The target is a MORN repeat variant from Chitinophagaceae.

Target sequence: MNQLFNLSNLRIPALTVVAMFLFWMNGSAQCKDYTISVKGDTLNCTDMKDMKQGKWIVRYEEVRGEPGYEEEGEFRNGKKEGPWRVYTLMGDVLAIEYYRWGNKHGKQQYFNAMGDMIREESWLAQNPEKPTETIEVYDVNDPKKVYLVEVKLEASSVAHGFWTIYEPGTGKVLRKENFILGKLDDGTGSANGIIKKDPNDPADANTTKKETPKEKVKPKEILDYEKKNAGKKKIKVRTGQTGG

Starting binder sequence: GADDYAGMTLAELFEAIRELAEKYPEYADIIVPNVPGAEAIEEEDRIERMYYYQDLMDETEDALYYDIPEEARPLLVQIYILADEELEELERQ

This is the structural model for those sequences.
């Protein structure tokens, strides 16, 4: 669906328009190398500038006792973009990762070979075209006030948001941590360096503590929705079967 | 509850939540979801649309952590549900 074709911006002679139309109809000629899926779709495209584009399925065989795996997702100009799925060679889902500009962004989900979710991570990728990222912060004294603040990330992608470890088989939360711009939010205020600066902070080590830090609890309404739909398992939908 | 809004489109839900923000202006910033850059997303850009719906789910879930007007809660839940359904549909394509 190419909804953004804007005829008012076309100041090209009619012959040129026809040539451009014929060029669009020959779009498959953009791939220097490619394969065809069982459904007839173009896969594993490398364009004329040697940049990976579109849907890719890559298989890695077992090597030196390390199990093989398969991954699939999309490239945009040589960089991973959007959802990427990792499978065992038997077709079991090991991970569902999200990428933006070649770096992890958003929620990442990891599974054991039995299909149990064991870990969920949240990441924030730095837009390479912008000097800062925009995040939401709240007023410590009035949680109804939310501000948008621009910050520069320490790396191309940093942990940001909840990271959760689950007990395999039961789904019980074993550990849940909140990261703020790459720093663990352990209740000491160090992760809140954007809106909370204390030059007198002893800076100590939050070494030992201790029990896990306090963390936000999911709203009941969201938990109820998730329980109602727990059997629908969209996350375990297999794509790109390896032939198992 | 959220089921009361099950027939509404996302656009209609946004209109309803913006009306509540006029009724409760002290809550407007927290209850009206704001996904920066959303207006620049092209309809055919599947991946950017997937990120939009992820961000919308996060924004609505975050709003529900606060003590907001009870009228806003089912609207935000329904926005969250529709965003999840749209994201699932995009993942299937």
């Amino acid at each position: 669906m190419n909804q953004l074709f804007n005829l008012s911006n076309l100041r090209i002679p009619a012959l040129t328009v026809v040539a451009m139309f014929l060029f669009w109809m020959n779009g498959s000629a953009q791939c220097k190398d490619y394969t065809i899926s069982v459904k007839g779709d173009t896969l594993n495209c490398t364009d004329m500038k040697d940049m990976k584009q579109g849907k890719w399925i890559v298989r890695y065989e077992e090597v030196r006792g390390e199990p093989g795996y398969e991954e699939e997702g999309e490239f945009r100009n040589g960089k991973k973009e959007g959802p990427w799925r990792v499978y065992t060679l038997m077709g079991d889902v090991l991970a569902i990762e999200y990428y933006r500009w070649g770096n992890k962004h958003g929620k990442q989900q990891y599974f054991n070979a039995m299909g149990d979710m064991i870990r969920e991570e949240s990441w924030l990728a730095q837009n390479p075209e912008k000097p800062t990222e925009t995040i939401e912060v709240y007023d410590v004294n009035d949680p109804k006030k939310v501000y948008l603040v621009e910050v520069k990330l320490e790396a191309s992608s940093v942990a940001h948001g909840f990271w959760t470890i689950y007990e395999p088989g039961t789904g019980k939360v074993l550990r849940k941590e909140n990261f703020i711009l790459g720093k663990l939010d352990d209740g000491t205020g160090s992760a809140n360096g954007i809106i909370k600066k204390d030059p007198n902070d002893p800076a100590d080590a939050n070494t030992t503590k201790k029990e896990t830090p306090k963390e936000k609890v999911k709203p009941k309404e969201i938990l109820d929705y998730e329980k109602k739909n727990a059997g629908k398992k969209k996350i375990k939908v297999r794509t790109g079967q390896t032939g198992g | 509850g959220a089921d009361d809004y099950a027939g509404m489109t996302l656009a209609e839900l946004f209109e309803a939540i913006r009306e509540l923000a006029e009724k409760y202006p002290e809550y407007a910033d927290i209850i009206v979801p704001n996904v920066p850059g959303a207006e620049a997303i092209e309809e055919e850009d599947r991946i950017e649309r997937m990120y939009y719906y992820q961000d919308l789910m996060d924004e609505t879930e975050d709003a529900l952590y606060y003590d907001i007007p009870e009228e806003a809660r089912p609207l935000l839940v329904q926005i969250y549900i529709l965003a999840d359904e749209e994201l699932e549909e995009l993942e299937r394509q």

All structures here are predicted, and every statement about binding is computed from their interfaces rather than measured.

The first design carries Glu48Lys, and the modelled interaction gets weaker. Glu48, in the binder's third helix, forms a salt bridge with target Arg100, whereas the lysine variant cannot be placed reliably. A positive side chain facing that arginine probably turns attraction into repulsion. The starting binder remains the running best.

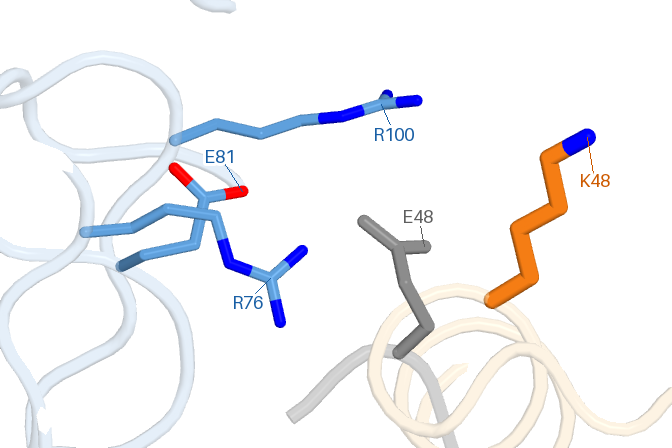
Glu48Lys near target Arg76, Glu81 and Arg100, with the old side chain gray, the new one orange and target residues blue. Only one of the repeated predictions is pictured each time, with dashes for its possible hydrogen bonds; the description keeps to bonds found in a majority of the models.

With Ile47Asn/Glu48Trp, computed binding goes down. Binder Ile47 lies against target Glu81 and Gly82, next to the Glu48 salt bridge. Asparagine offers less nonpolar surface and tryptophan has no charge to pair with Arg100, so either could be responsible. The variant's placement is uncertain, and both edits are dropped.

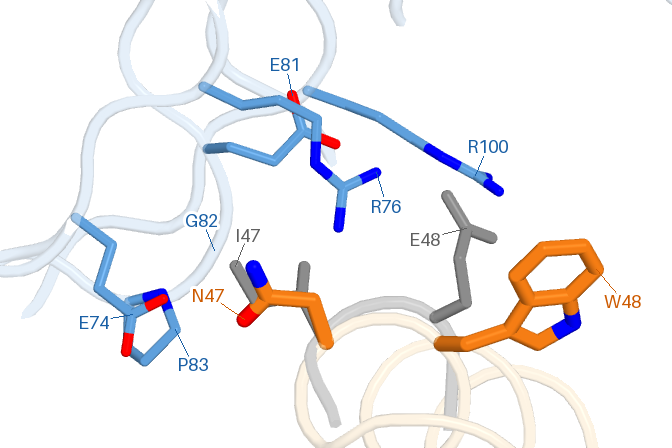
Ile47Asn/Glu48Trp overlaid on the earlier pose, near target Glu81, Gly82 and Arg100.

Tyr27His makes the modelled interaction much stronger. Neither side chain at this position in the binder's second helix touches the target consistently, so direct contacts do not explain the gain. The binder does shift on the target, which suggests an indirect effect. This design becomes the running best.

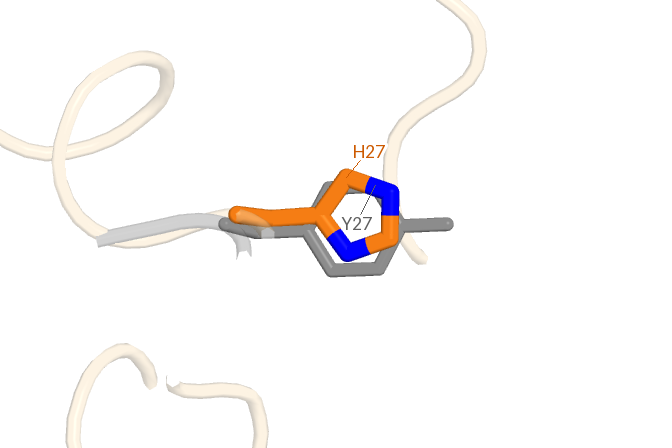
Tyr27His, with the old binder overlaid on the new pose and no target residue close enough to draw.

Under Asp29Arg/Asp67Ile, computed binding falls sharply, and no dependable binding arrangement emerges. Binder Asp29 has no regular target partner, but Asp67, in the loop after the third helix, forms a salt bridge with target Lys214. Isoleucine cannot keep that pairing, although the charge reversal at position 29 may also matter. Neither edit is kept.

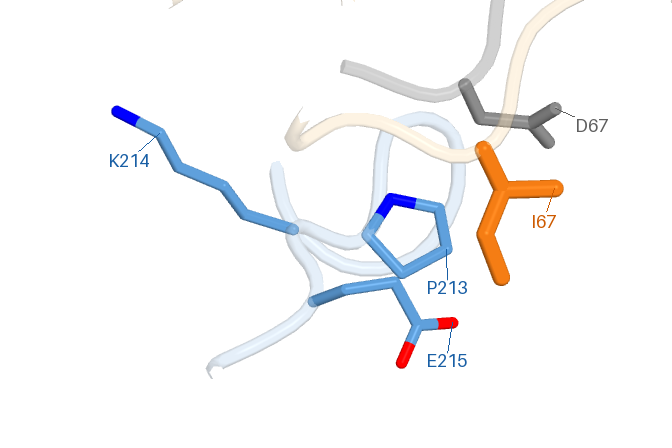
Asp67Ile beside target Pro213, Lys214 and Glu215.

The next design, Tyr51Glu/Glu61Trp, has a much weaker modelled interaction and is set aside. In the running best, Tyr51 hydrogen-bonds to target Glu81 and the backbone of Gly82 and Tyr99, while Glu61 pairs with target Lys107 and touches Ile222. The edits put an acid near Glu81 and replace a charge partner with a bulky ring. Both are plausible costs, but the variant's position is too uncertain to show new contacts.

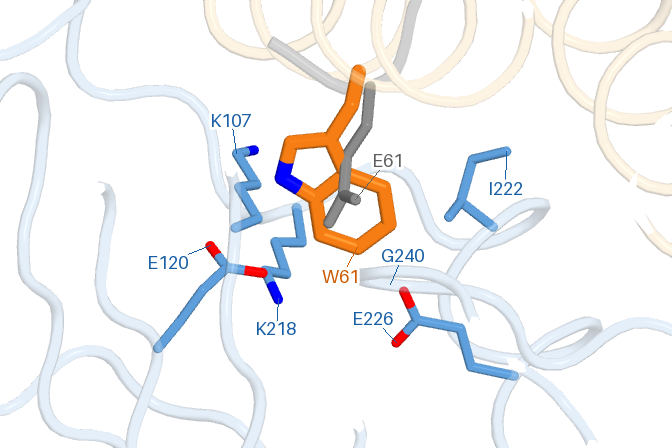
Glu61Trp among target Lys107, Glu120, Ile222 and Glu226.

With Tyr51His/Glu88Asp, computed binding goes up. His51 keeps a hydrogen bond to target Glu81 and trades tyrosine's bonds to Gly82 and Tyr99 for bonds to Tyr98. Asp88, in the fourth helix, pairs with target Lys233, where glutamate also reached Lys232. As the binder shifts, its Met50 gains a backbone hydrogen bond to Tyr98, and its Asp55 engages target Arg100 and His105. The smaller ring may let the third helix settle better, though this design cannot separate the edits. Both enter the running best.

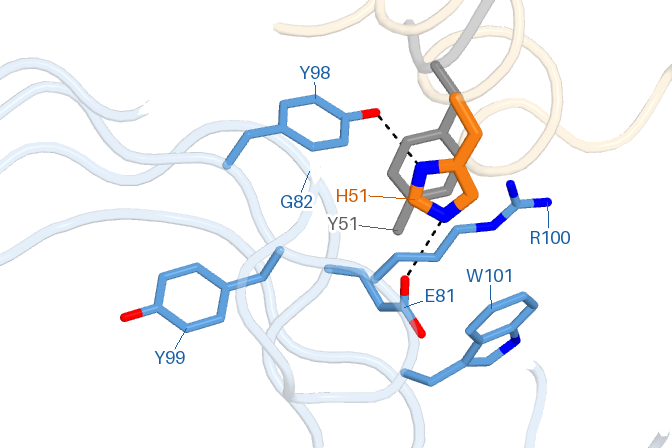
Tyr51His with target Glu81, Gly82, Tyr98, Tyr99 and Arg100.

Tyr65His/Leu87Gly weakens the modelled interaction. Binder Tyr65 rests against target Phe162 and the Val217–Pro219 stretch, and hydrogen-bonds to Lys176. Histidine stays on that stretch and bonds to the Val217 backbone, but loses Phe162 and Lys176. Glycine gives up Leu87's contact with target Pro83 and Tyr98, and the binder moves. Lost side-chain surface at either site could account for the decline, and the running best stands.

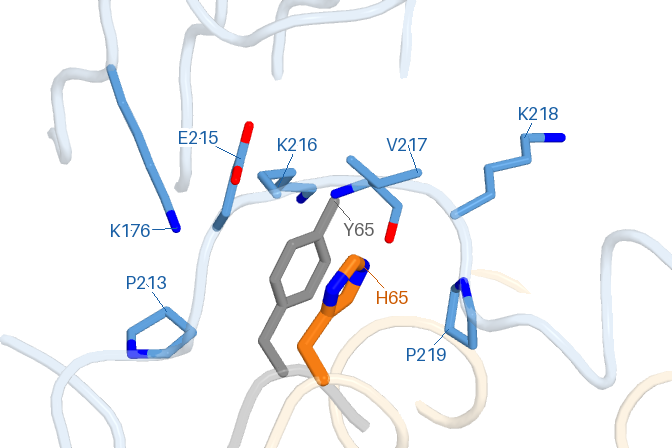
Tyr65His beside target Lys176 and the Lys216–Pro219 stretch.

For Asp67Gly/Arg73Glu, computed binding drops steeply. Gly67 no longer touches target Lys214. In the fourth helix, Arg73's salt bridge with target Glu221 gives way to two acids close together, a likely source of repulsion. The binder also shifts, and its Met50 and His51 lose hydrogen bonds to target Tyr98. The pair is discarded.

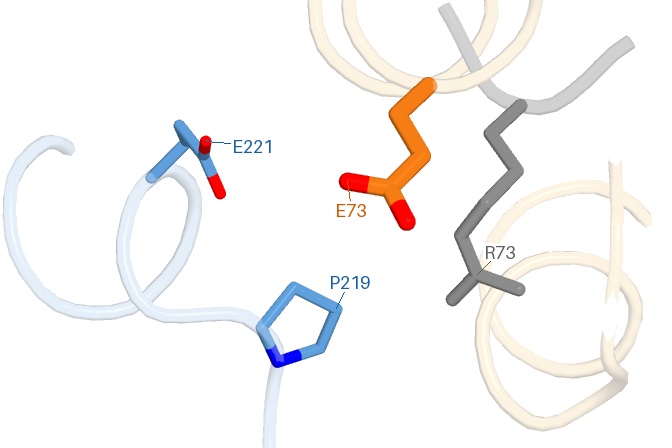
Arg73Glu next to target Pro219 and Glu221.

Ile30Leu/Ile47Leu gives a weaker modelled interaction and is not carried forward. Leu47 touches the same target residues as isoleucine, Glu74, Arg76 and Glu81, whereas Leu30 in the second helix loses contact with target Lys210 and Glu211. In the shifted complex, binder Tyr66 leaves target Thr212 and Pro213, and binder Tyr80 loses its bond to Lys107, although Asp62 gains a salt bridge to that target lysine. Even a change in branching may thus disturb the wider fit.

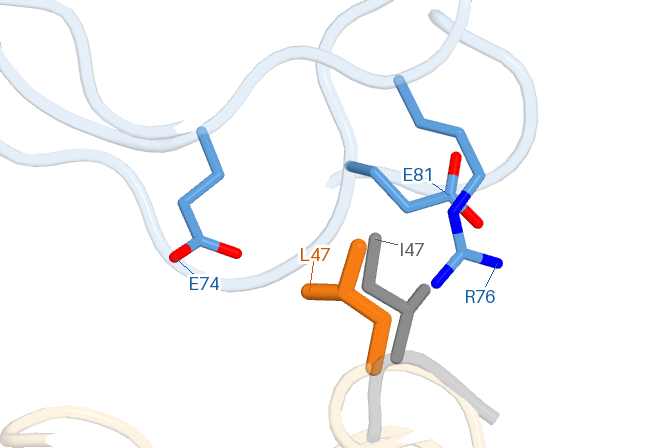
Ile47Leu against target Glu74, Arg76 and Glu81.

With Ile30Thr/Asp67Asn, computed binding is essentially unchanged, so the running best is retained. The binder shifts and Thr30 also loses target Lys210 and Glu211, suggesting that those contacts are dispensable. Asn67 still lies against target Lys214, so a neutral side chain shaped like aspartate appears adequate here.

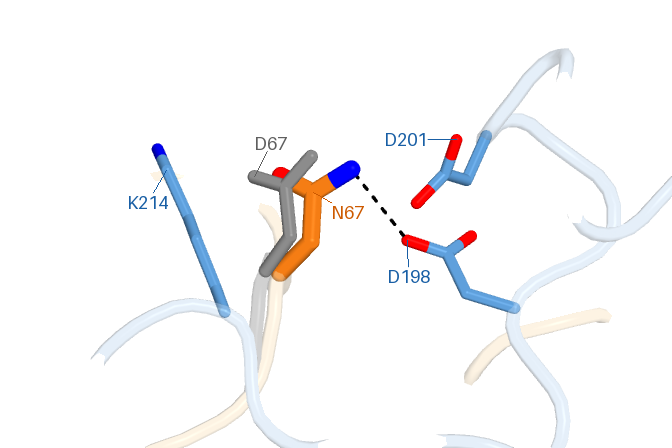
Asp67Asn near target Asp198, Asp201 and Lys214, with the old binder overlaid on the new pose.

The design Asn34Gln/Tyr66Phe shows a far weaker modelled interaction. Both edits fall in binder loops: Asn34 only grazes target Glu136, while Tyr66 lies along target Glu211, Thr212 and Pro213. One adds a methylene and the other removes a hydroxyl, yet the variant finds no reliable placement. The old contacts do not explain so large an effect, and neither edit is adopted.

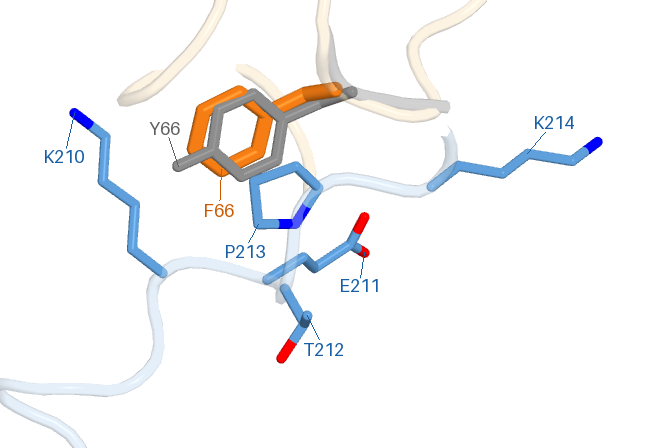
Tyr66Phe overlaid on the earlier pose, along target Glu211, Thr212 and Pro213.

Glu48Arg sends computed binding far down and is rejected. It removes the acid that pairs with target Arg100 and leaves the binder's position unresolved. Together with the lysine result, this suggests that the site favors a negative charge and tolerates a positive one poorly.

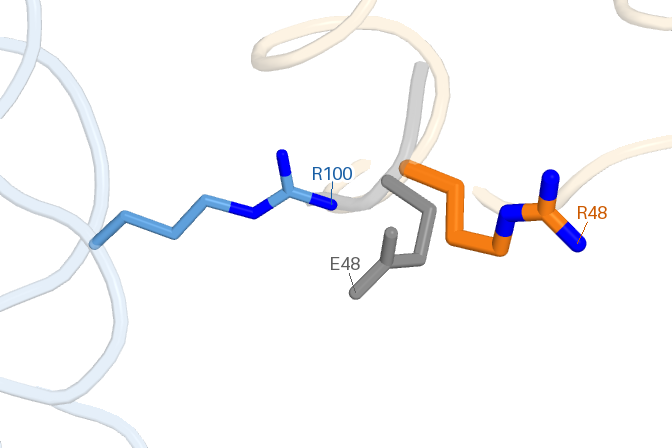
Glu48Arg overlaid on the earlier pose, beside target Arg100.

With Phe14Gln/Asp58Glu, the modelled interaction gets stronger. Position 14, in the binder's first helix, has no lasting target contact before or after. Asp58, in the third helix, only brushes target Gly106 and Lys107, but the longer glutamate rests on Gly106 and hydrogen-bonds to the Lys107 backbone. Elsewhere, binder Tyr65 gains contact with target Lys216, and binder Tyr80 loses a bond to Glu226. The added reach is a plausible explanation, though Gln14 could act indirectly. Both edits join the running best.

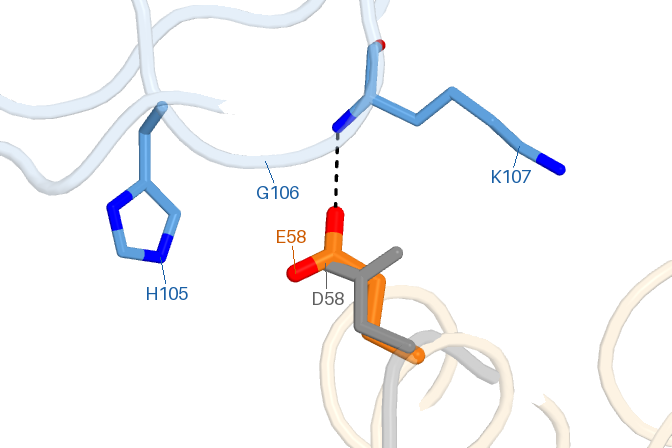
Asp58Glu beside target His105, Gly106 and Lys107.

After Asp67His/Gln78Leu, computed binding goes down markedly. His67 loses aspartate's contact with target Lys214, while position 78 in the fourth helix stays clear of the target. The binder shifts, breaking its Glu48 salt bridge to Arg100, its Glu58 contact with Gly106 and its Tyr65 bond to Lys176. The ring may fit the loop poorly, but Leu78 cannot be excluded as the cause. Both are dropped.

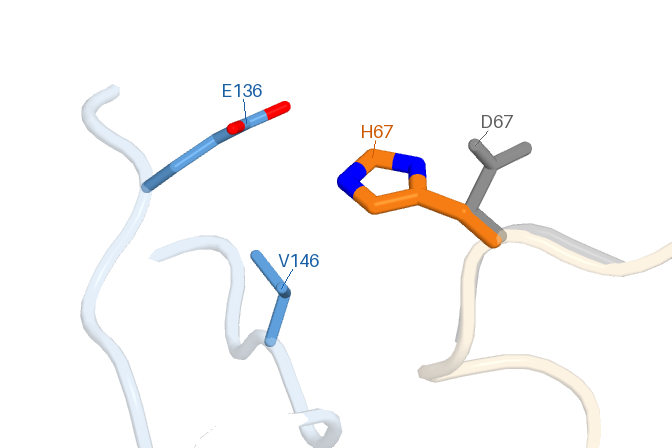
Asp67His near target Glu136 and Val146, with the old binder overlaid on the new pose.

Arg46Pro/Ile47Asp greatly weakens the modelled interaction, leaving no trustworthy arrangement. Binder Arg46 forms a salt bridge with target Glu74, despite nearby Lys55 and Arg238, and Ile47 lies against target Arg76 and Glu81. Proline removes the bridge and may alter the start of the third helix, while aspartate brings a negative charge toward Glu81. The running best is unchanged.

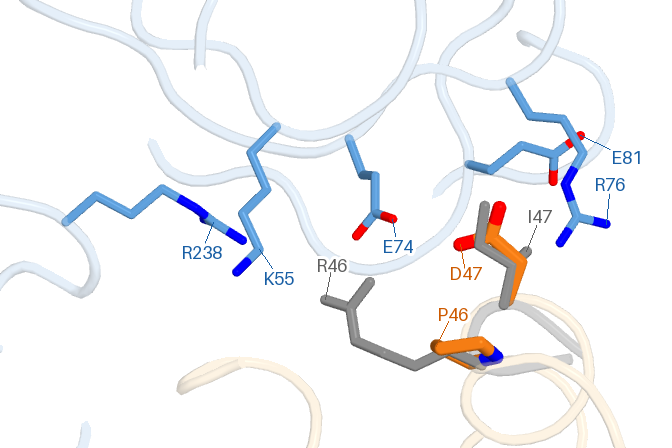
Arg46Pro/Ile47Asp overlaid on the earlier pose, near target Lys55, Glu74, Arg76, Glu81 and Arg238.

With His51Tyr, computed binding falls a long way. Tyrosine still touches target Tyr98 and Arg100, but exchanges histidine's hydrogen bonds to Glu81 and Tyr98 for bonds to the Gly82 and Tyr99 backbone. Binder Asp55 loses its salt bridge to Arg100, and Glu58 loses contact with Gly106. This single reversal isolates the value of histidine, whose compact ring probably lets these neighbors reach the target. His51 stays.

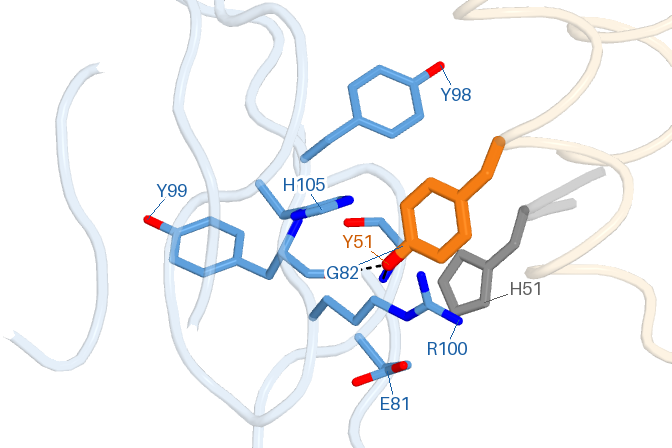
His51Tyr among target Glu81, Gly82, Tyr98, Tyr99 and Arg100.

Val77Thr leaves the modelled interaction about the same. Both side chains, in the binder's fourth helix, lie against target Glu221, and their similar branched shapes probably matter more than the added hydroxyl. The running best keeps valine.

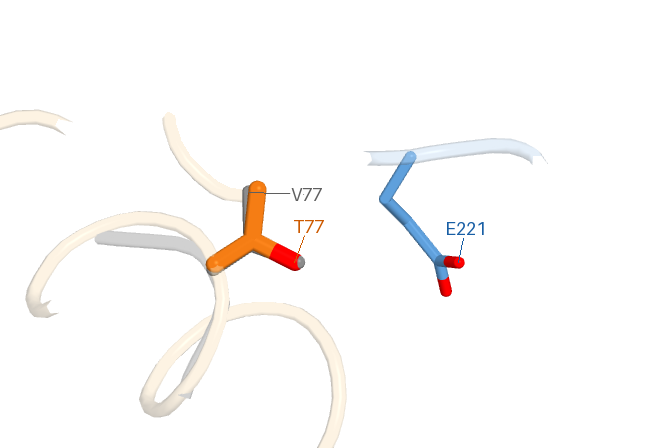
Val77Thr against target Glu221.

The best design overall carries Phe14Gln/Tyr27His/Tyr51His/Asp58Glu/Glu88Asp. Its computed binding is far stronger than that of the start, and its interface is predicted with confidence.

Final binder sequence: GADDYAGMTLAELQEAIRELAEKYPEHADIIVPNVPGAEAIEEEDRIERMHYYQDLMEETEDALYYDIPEEARPLLVQIYILADEELDELERQ

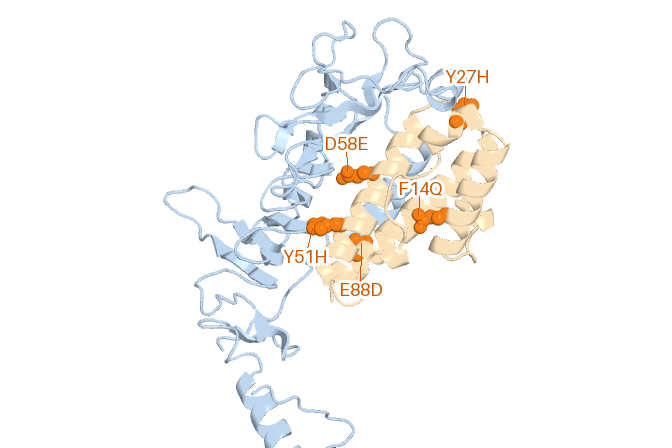
The whole final complex, with the target pale blue, the binder pale orange and side chains that differ from the start as orange spheres.

The predictions favor a binder that meets this target mainly through its third and fourth helices. Single edits support an acid at binder position 48 facing target Arg100, histidine at 51 beside target Glu81 and Tyr98, and histidine at 27, away from the interface. Paired edits point less firmly to Arg46 opposite target Glu74, isoleucine at 47, a glutamate at 58 that reaches the Lys107 backbone, Glu61 opposite the Lys107 side chain, and Arg73 opposite Glu221. They also suggest keeping tyrosines at 65 and 66 along the target's Pro213–Pro219 loop, aspartate or asparagine at 67 beside Lys214, and leucine at 87 on Pro83.

In the final model, binder Leu64, Tyr80 and Ile81 supply nonpolar contact around target Ile222 and Tyr225, and acids at 84, 88 and 91 meet target Lys232, Lys233 and Arg85. Position 77 accepts valine or threonine. The predictions disfavor a positive charge at 48 and tyrosine in place of His51 and, more tentatively, acids facing target Glu81 or Glu221 and edits that pull the binder's loop away from Lys214.